Minibinder mutations against a Coriobacteriia shikimate kinase

The surface covered by the binder, on shikimate kinase from Coriobacteriia, comprised two helices and the exposed edge of a β-strand. It mixed hydrophobic side chains with basic and acidic ones. All structures and outcomes here were computed, and no statement about binding was checked by experiment.

Target sequence: MQKHDNITLIGMPGAGKSTLGVVLAKKLGYRFVDTDLLIQEGEGMLLSEILEARGTEGFIACENELLANLSCARHVIATGGSAVYGTDAVANLKSLGTVVFLDLSLDEISRRLSPDLLDRGVVIHQGSTLADLYAERHPLYVQAADLTVKLDGLSTLESVEKLTAELALYLQA

Starting binder sequence: QPDEDLPSEEFDEAVIKTVQAAKRGDDEKIEKLLEKFSLSQMKLLLRLTGIPKIREILKRRIAQA

Folding the sequences together gives this model.
């Protein structure tokens, strides 16, 4: 069976998944969705409320269930940073299309993170460092991805251009 | 609703801010951001977005225009 035509963006908080996702969807004539907002809709709660009520493990379980059952076509799908913990989620996302890892070094992520980004429910656990989170997740992103695109040092515009070009080459192959 | 379209970069920035406001449940901010769009741009966003809350607000605003 041919894969469906969706494009899923995975990566660390601060990688620009929503930003690049909106611009990419516009360029492709695709729809854009953010899975955090789909989770909020499905649960009737804000992400911060889900995290408070169920903790990190409960959130990851609810995220996995939603993403494992997602069905769509011609979408750019921006995921939360924890989506790769869900084995069923990753399997379904790969069946829906191309999973793209927006790869940034730890240094670049550190430069991009801001208090506003942290306020949106991006988790850096108390007692853990960003380096700890990076070390834990980076191998999972590499393993989940069909395509890895390195974005260190690039502006938003440069990132969109590189992402588009690499996707075009990948899909032609 | 303005008659003129926002420049492409300003439109993209406003859409991104709208998504972030939706994550915070800030419907008032969503409304203020959408006020910047022409009718044409609201229709474009309605085609572009798969986010139910934003689609609902857009449908209402387009119907009122």
């Amino acid at each position: 069976m041919q894969k469906h035509d969706n494009i899923t963006l995975i990566g660390m908080p601060g990688a620009g998944k929503s930003t690049l996702g909106v611009v990419l969807a516009k360029k492709l004539g695709y729809r854009f969705v953010d899975t955090d907002l789909l989770i909020q809709e499905g649960e009737g709660m804000l992400l911060s409320e889900i995290l408070e009520a169920r903790g990190t493990e409960g959130f990851i379980a609810c995220e996995n269930e939603l993403l494992a059952n997602l069905s769509c076509a011609r979408h750019v799908i921006a995921t939360g940073g924890s989506a790769v913990y869900g084995t069923d989620a990753v399997a379904n996302l790969k069946s829906l299309g191309t999973v793209v890892f927006l790869d940034l070094s730890l240094d670049e992520i550190s430069r991009r993170l801001s208090p506003d980004l942290l306020d949106r429910g991006v988790v850096i656990h108390q007692g853990s460092t960003l380096a700890d989170l990076y070390a834990e997740r980076h191998p999972l992103y590499v393993q989940a991805a069909d395509l890895t695109v390195k974005l260190d040092g690039l502006s938003t515009l440069e990132s969109v251009e590189k992402l588009t070009a690499e996707l075009a080459l990948y899909l032609q192959a | 609703q303005p008659d003129e379209d926002l420049p492409s970069e300003e439109f993209d920035e406003a859409v991104i801010k709208t998504v972030q406001a939706a994550k915070r449940g800030d419907d008032e901010k969503i409304e203020k951001l959408l006020e910047k769009f022409s009718l044409s741009q609201m229709k474009l966003l309605l085609r572009l977005t798969g986010i139910p809350k934003i689609r609902e607000i857009l449908k209402r605003r387009i119907a009122q225009a």

The 65-residue helical binder met the target mainly through helix 1 and the stretch from the end of helix 3 into helix 4. Each candidate was made from the best design so far, called the template, and compared with it. Mutations always refer to the binder.

The first candidate carried A22->G in helix 1, where alanine had rested on target L37 and made a backbone hydrogen bond to Q40. When it was modeled, the complex was strongly destabilized. Glycine kept no steady contact and the binder shifted, losing the salt bridges from its K23 to target D34 and D36. Removing the methyl group may have both loosened the helix and cost it a foothold.

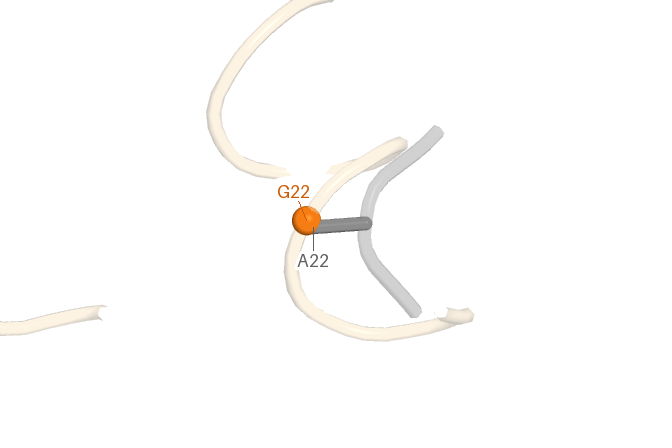
A22->G with the old binder laid onto the new pose, in the close-up colours of gray for old side chains, orange for new and blue for target residues, none of which was near enough to draw here. In every panel, a dashed line is a polar contact in that particular model; a bond that most other predictions lack is treated as absent in the text.

I16->S and V19->A shortened two helix 1 residues, the first lying against target T19 and V22 and the second against D34. The predicted effect was very unfavorable. No reliable binding pose emerged, probably because too much nonpolar surface had been removed, though neither mutation could be blamed alone.

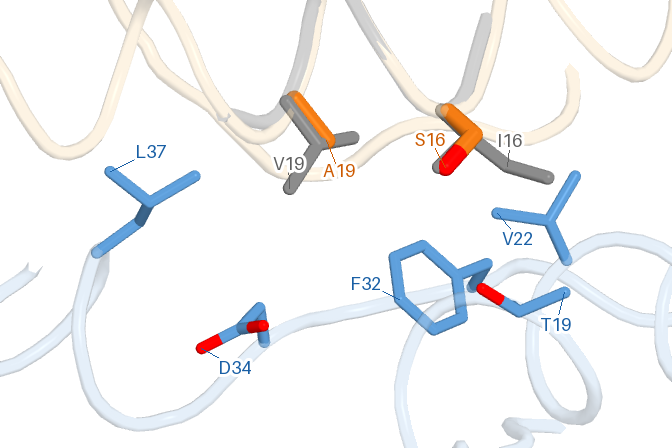
I16->S and V19->A laid onto the earlier pose, with target T19, V22, F32, D34 and L37.

K23->R came with L48->F. The lysine had paired with target D34 and D36 and touched L37, while the helix 3 leucine had lain on target A25 and K26 and bonded to the F32 backbone. Put simply, the pair was predicted to make the binder stick less tightly. Arginine kept both salt bridges, and phenylalanine kept the backbone bond while trading target A25 for V22. These similar contacts did not explain the decline.

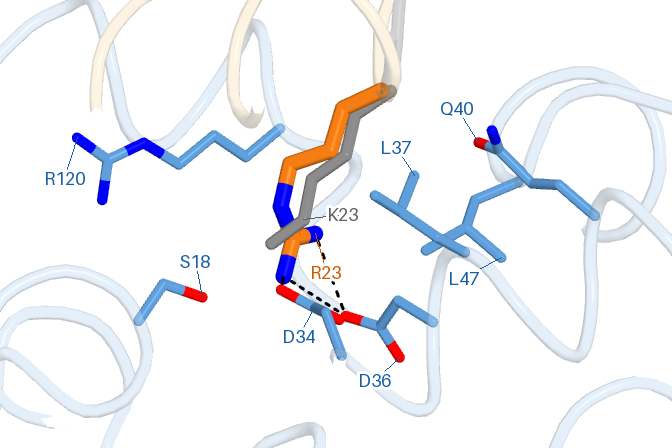
K23->R near target D34, D36 and L37.

A22->R put a long, charged side chain in place of the alanine beside target L37 and Q40. In the model, the complex was essentially unaffected. Arginine kept both contacts, although binder I51 came off target F32. The position evidently had room for more than a methyl group, but the extra length brought no benefit.

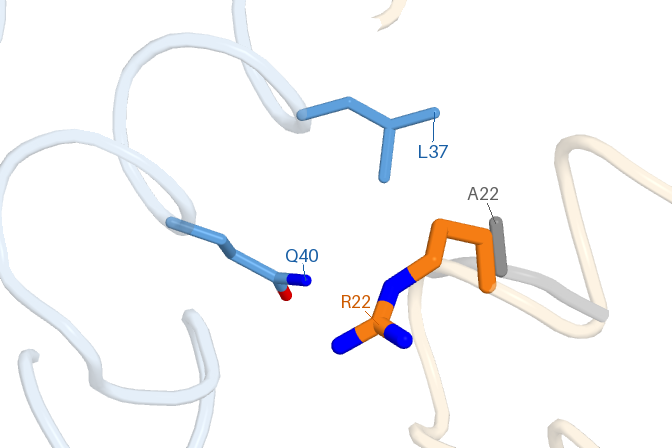
A22->R beside target L37 and Q40.

V19->K and K23->E altered the valine against target D34 and the lysine bridging D34 and D36. The prediction was strongly unfavorable. The binder could not be placed with confidence. Glutamate would have faced two like charges, and lysine would have brought a charge into a packing position, so either could have been responsible.

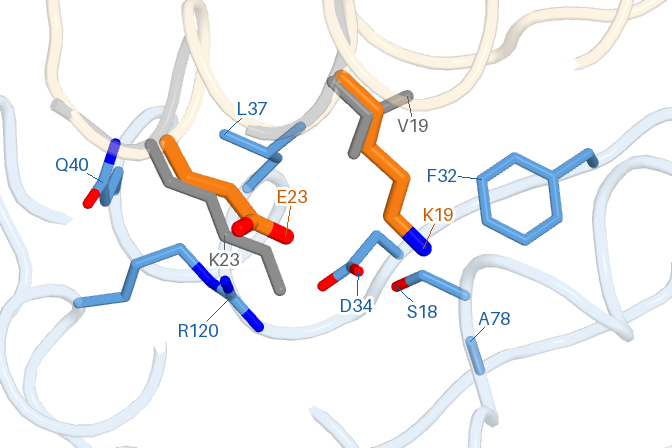
K23->E and V19->K laid onto the earlier pose, with target F32, D34, L37 and R120.

The next candidate combined A22->E, R47->Y and R55->K. The alanine had touched target L37 and Q40, R47 in helix 3 had made a backbone hydrogen bond to target R31, and R55 in helix 4 had sat near that same positive residue. This binder was expected to stick far less tightly. It had no dependable pose to inspect. An added acid near the target's acidic patch was one possible cause among the three.

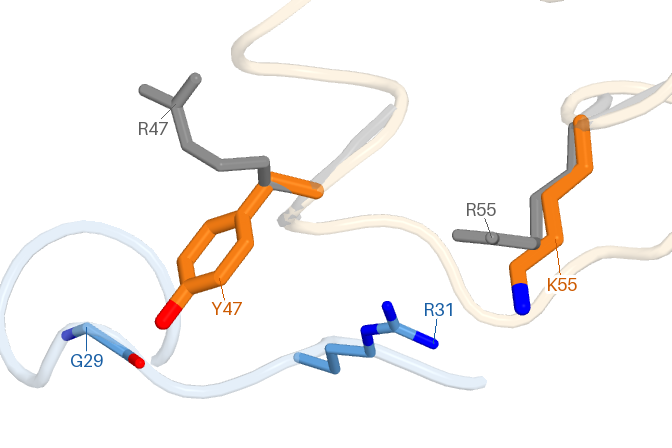
R47->Y and R55->K laid onto the earlier pose, with target G29 and R31.

T49->I changed a threonine in the loop after helix 3 that had only grazed target R31 and F32. When it was modeled, the complex was stabilized, and this candidate became the template. Isoleucine touched those residues just as lightly, but binder V19 now packed on target F32. The benefit may have been indirect, with a more hydrophobic loop residue settling the binder around that ring.

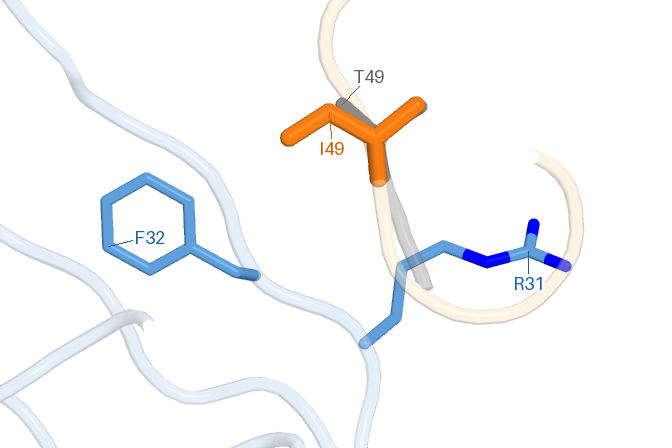
T49->I beside target R31 and F32.

L48->Y was paired with K53->H. The leucine had contacted target A25, K26 and the F32 backbone, and the helix 4 lysine had brushed target E41. The computed effect was favorable, and both mutations entered the template. Tyrosine retained the K26 packing and backbone bond, while histidine made no lasting contact. Binder I16 lost target V22, and binder R47 lost its bond to target R31. A ring can lie well along a lysine's hydrocarbon chain, but phenylalanine had appeared here in a weaker candidate, and the contacts left the gain unexplained.

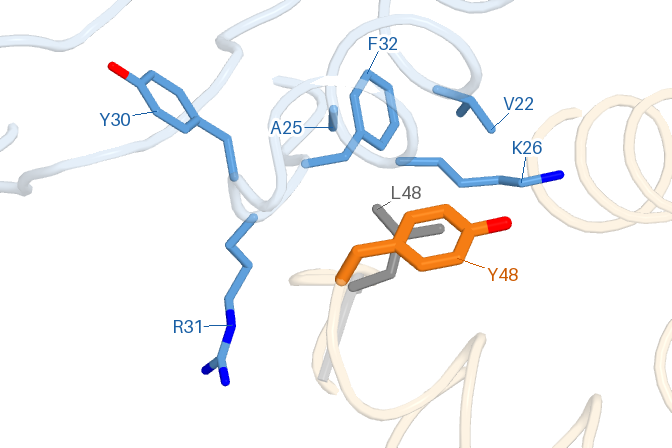
L48->Y among target V22, A25, K26 and F32.

V15->I, R24->W and R55->K came together. In helix 1, V15 had packed on target V22 and R24 had skimmed target L46 and D119, while R55 had been near target R31. The three were predicted to loosen binding greatly. Isoleucine still met V22, tryptophan lay on target R120, and lysine had no steady partner. Binder S8 lost its hydrogen bond to target K26. The added bulk may have disturbed the seating of helix 1, but no single cause was isolated.

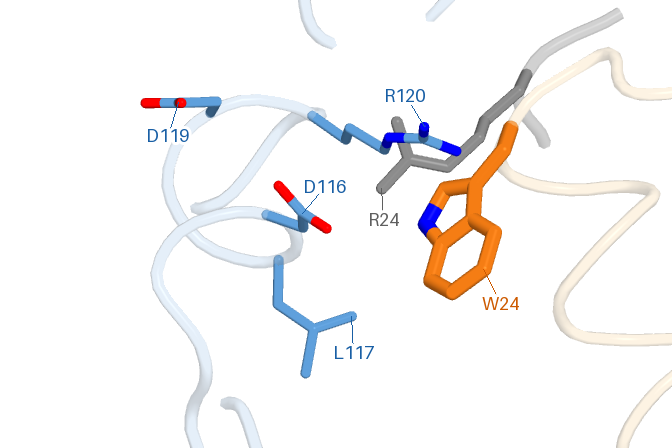
R24->W near target D116, L117, D119 and R120.

Y48->M and G50->D changed two residues bonded to the backbone of target F32, with the tyrosine also resting on target K26. The modeled complex was about as stable as before. Methionine preserved the tyrosine's contacts. Aspartate, in the loop, kept its backbone bond and added a salt bridge to target R31 and a hydrogen bond to H75. These extra contacts brought no net gain, and the template stayed.

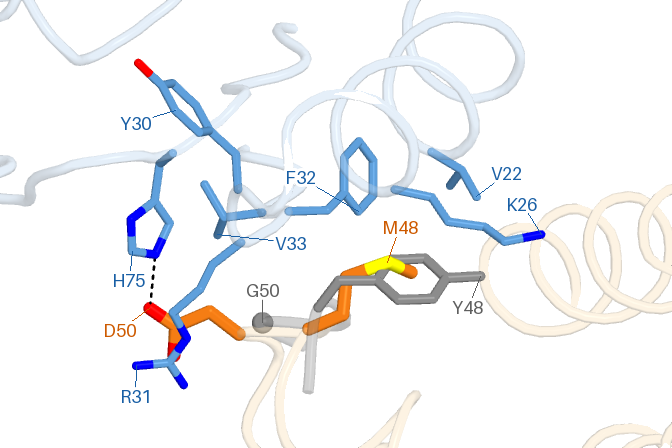
Y48->M and G50->D with target K26, R31, F32 and H75.

R24->K and R55->M replaced the arginine skimming target L46 and D119 and the one near target R31. No real effect was predicted. Lysine paired with target D116 and lay on R120, and methionine removed the like charge beside R31. Binder K23, however, lost its bridge to target D36, so gains and losses may have cancelled.

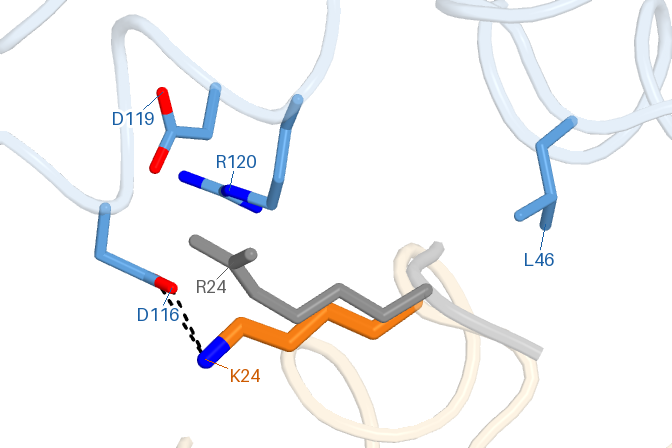
R24->K near target L46, D116, D119 and R120.

I16->V, A22->F and R47->Q changed residues that had touched target T19, L37 and, faintly, R31, respectively. The resulting binder was expected to hold less tightly. Valine reached target T19 and V22, phenylalanine met L37 and bonded to Q40 through the backbone, and glutamine stayed marginal. Binder V19 moved from target F32 to D34, and losing that hydrophobic contact may have mattered.

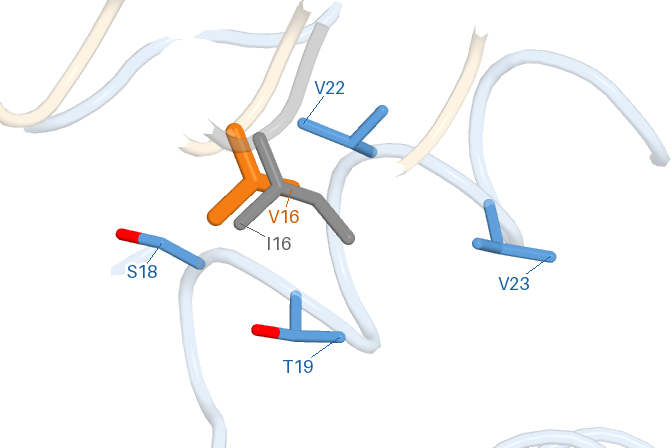
I16->V near target S18, T19, V22 and V23.

G50->D was then tried alone, replacing the glycine bonded to the target F32 backbone. When it was modeled, the complex was largely unaffected. Aspartate again engaged target R31 and H75 and kept the backbone bond. The cost of stripping water from the charges, or of giving up glycine's flexibility, may have offset the new interactions.

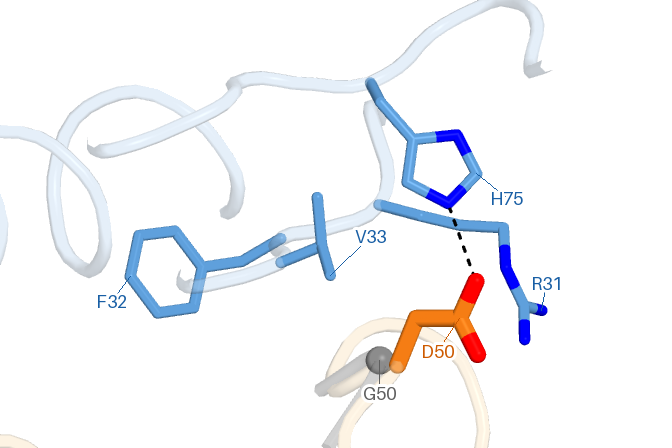
G50->D with target R31, F32, V33 and H75.

K29->E in helix 2 and S40->N in helix 3 changed residues with no steady target contact. The prediction showed no appreciable effect. Neither replacement engaged the target, as was reasonable for positions outside the interface.

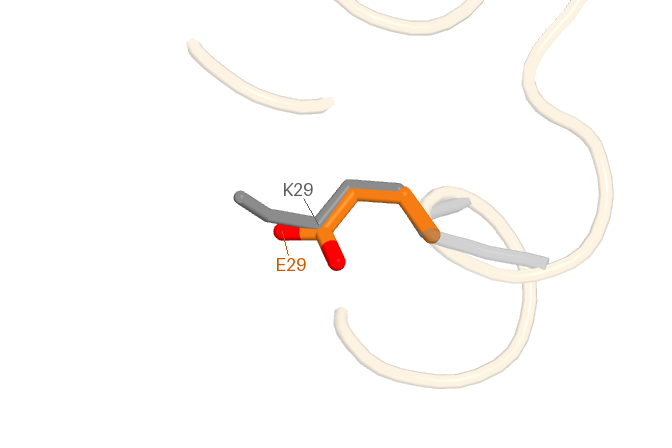
K29->E, with no target residue near enough to draw.

H53->R lengthened a helix 4 residue that had no regular partner on the target. The binder was predicted to stick much as before. Arginine formed no lasting contact either, even with target E41 nearby, so proximity to an opposite charge did not appear to be enough.

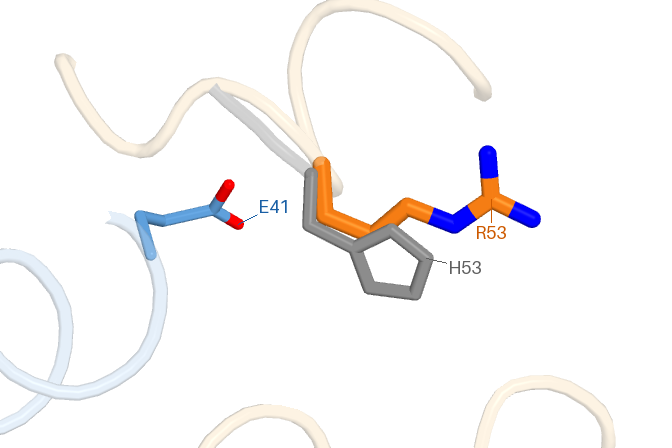
H53->R near target E41.

I49->K, I51->A and P52->V reworked the loop and the start of helix 4. I49 had grazed target R31 and F32, I51 had packed on F32 and L37, and P52 had rested on E41. The modeled complex was greatly destabilized. Lysine took up a backbone bond to target F32 and touched V33 and H75, alanine kept only L37, and valine stayed on E41. Binder V19 lost F32, and binder Y48 lost both K26 and its backbone bond. The combination seemed to have undone the packing around target F32.

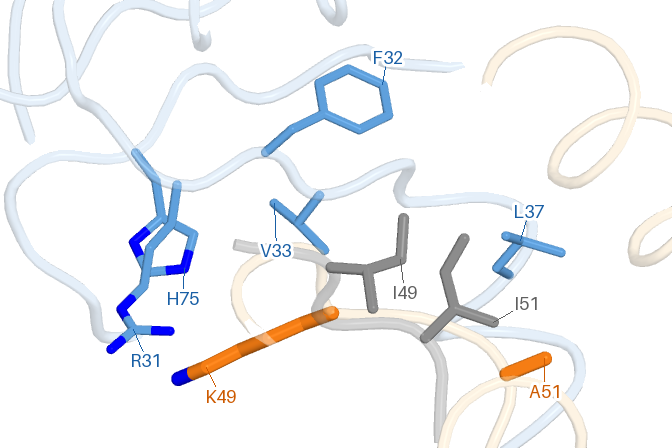
I49->K and I51->A with target R31, F32, V33, L37 and H75, the old binder laid onto the new pose.

K23->M, R47->Q and P52->K replaced the lysine on target D34, D36 and L37, the arginine brushing target R31, and the proline on target E41. The computed effect was roughly neutral. Methionine lay against target D34, D36, L37 and R120 and made a backbone bond to Q40. Glutamine stayed peripheral, and the new lysine made a backbone bond to E41. Broader packing may have compensated for the lost salt bridges.

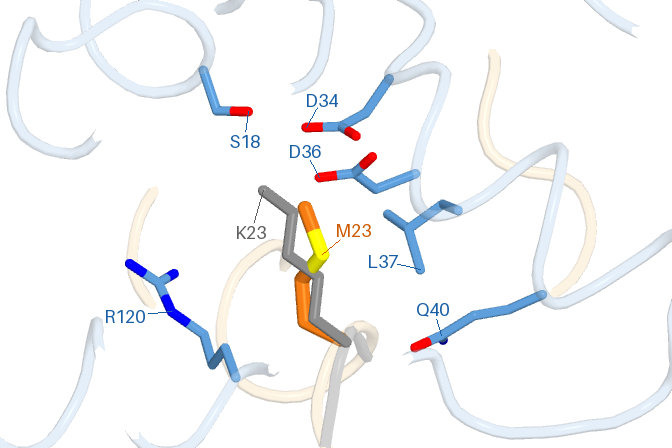
K23->M among target D34, D36, L37, Q40 and R120.

A22->R, G25->S and I51->T changed the alanine on target L37, a loop glycine just reaching target L46, and the isoleucine on target F32 and L37. Together they were predicted to weaken the binder's hold. Arginine and serine kept the old contacts, but threonine lost F32. Since A22->R alone had been neutral on an earlier template, the smaller, polar residue at 51 was the likeliest cause, though G25->S was not excluded.

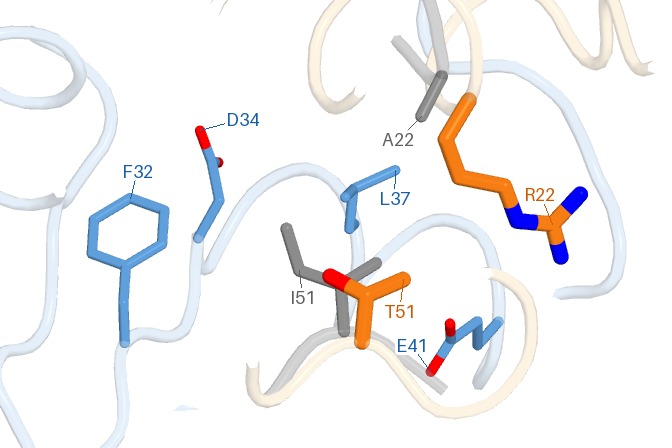
I51->T and A22->R with target F32, D34, L37 and E41.

S8->D, G50->D and E56->R were combined. S8 in helix 1 had hydrogen-bonded to target K26, G50 had bonded to the target F32 backbone, and E56 in helix 4 had lacked a steady contact. When they were modeled, the complex was stabilized, and all three were kept. Binder D8 scarcely touched K26, D50 again engaged target R31 and H75, and R56 formed a salt bridge with target E41, while binder K23 lost target D36. G50->D alone had been neutral, so the charge reversal near E41 was a plausible contributor, although it was never tested separately.

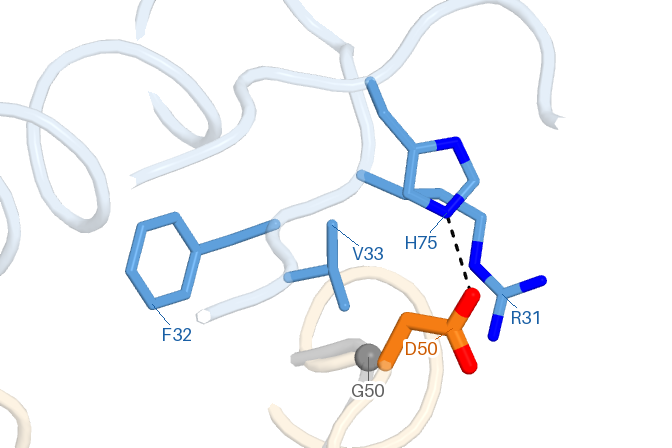
G50->D beside target R31, F32, V33 and H75.

That candidate was the best overall. It carried S8->D, L48->Y, T49->I, G50->D, K53->H and E56->R, and its confidently predicted interface was far better than that of the start.

Final binder sequence: QPDEDLPDEEFDEAVIKTVQAAKRGDDEKIEKLLEKFSLSQMKLLLRYIDIPHIRRILKRRIAQA

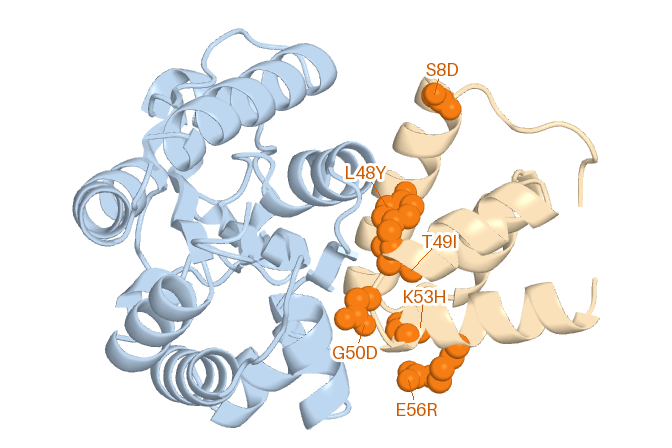
The final complex, with the target in pale blue, the binder in pale orange and side chains that differ from the start as orange spheres.

Overall, the predictions favored hydrophobic packing around target F32 and L37, supplied by binder V19, A22 and I51 and helped by isoleucine at 49. Binder V15 and I16 covered target T19, V22 and V23, while F11 and Y48 lay on target K26. Binder positions 48 and 50 held the strand edge through backbone bonds to target F32. Around this core, the best model matched charges, with binder D12 on target K26, K23 on D34, D50 on R31 and R56 on E41. Extra salt bridges did not guarantee a predicted gain, and methionine at 23 was tolerated in one combination.

The predictions most directly disfavored glycine at binder position 22. With less certainty, because the mutations came in groups, they also disfavored small or polar residues at 16, 19 and 51, lysine at 49, acids at 22 or 23, and added bulk at 15 and 24.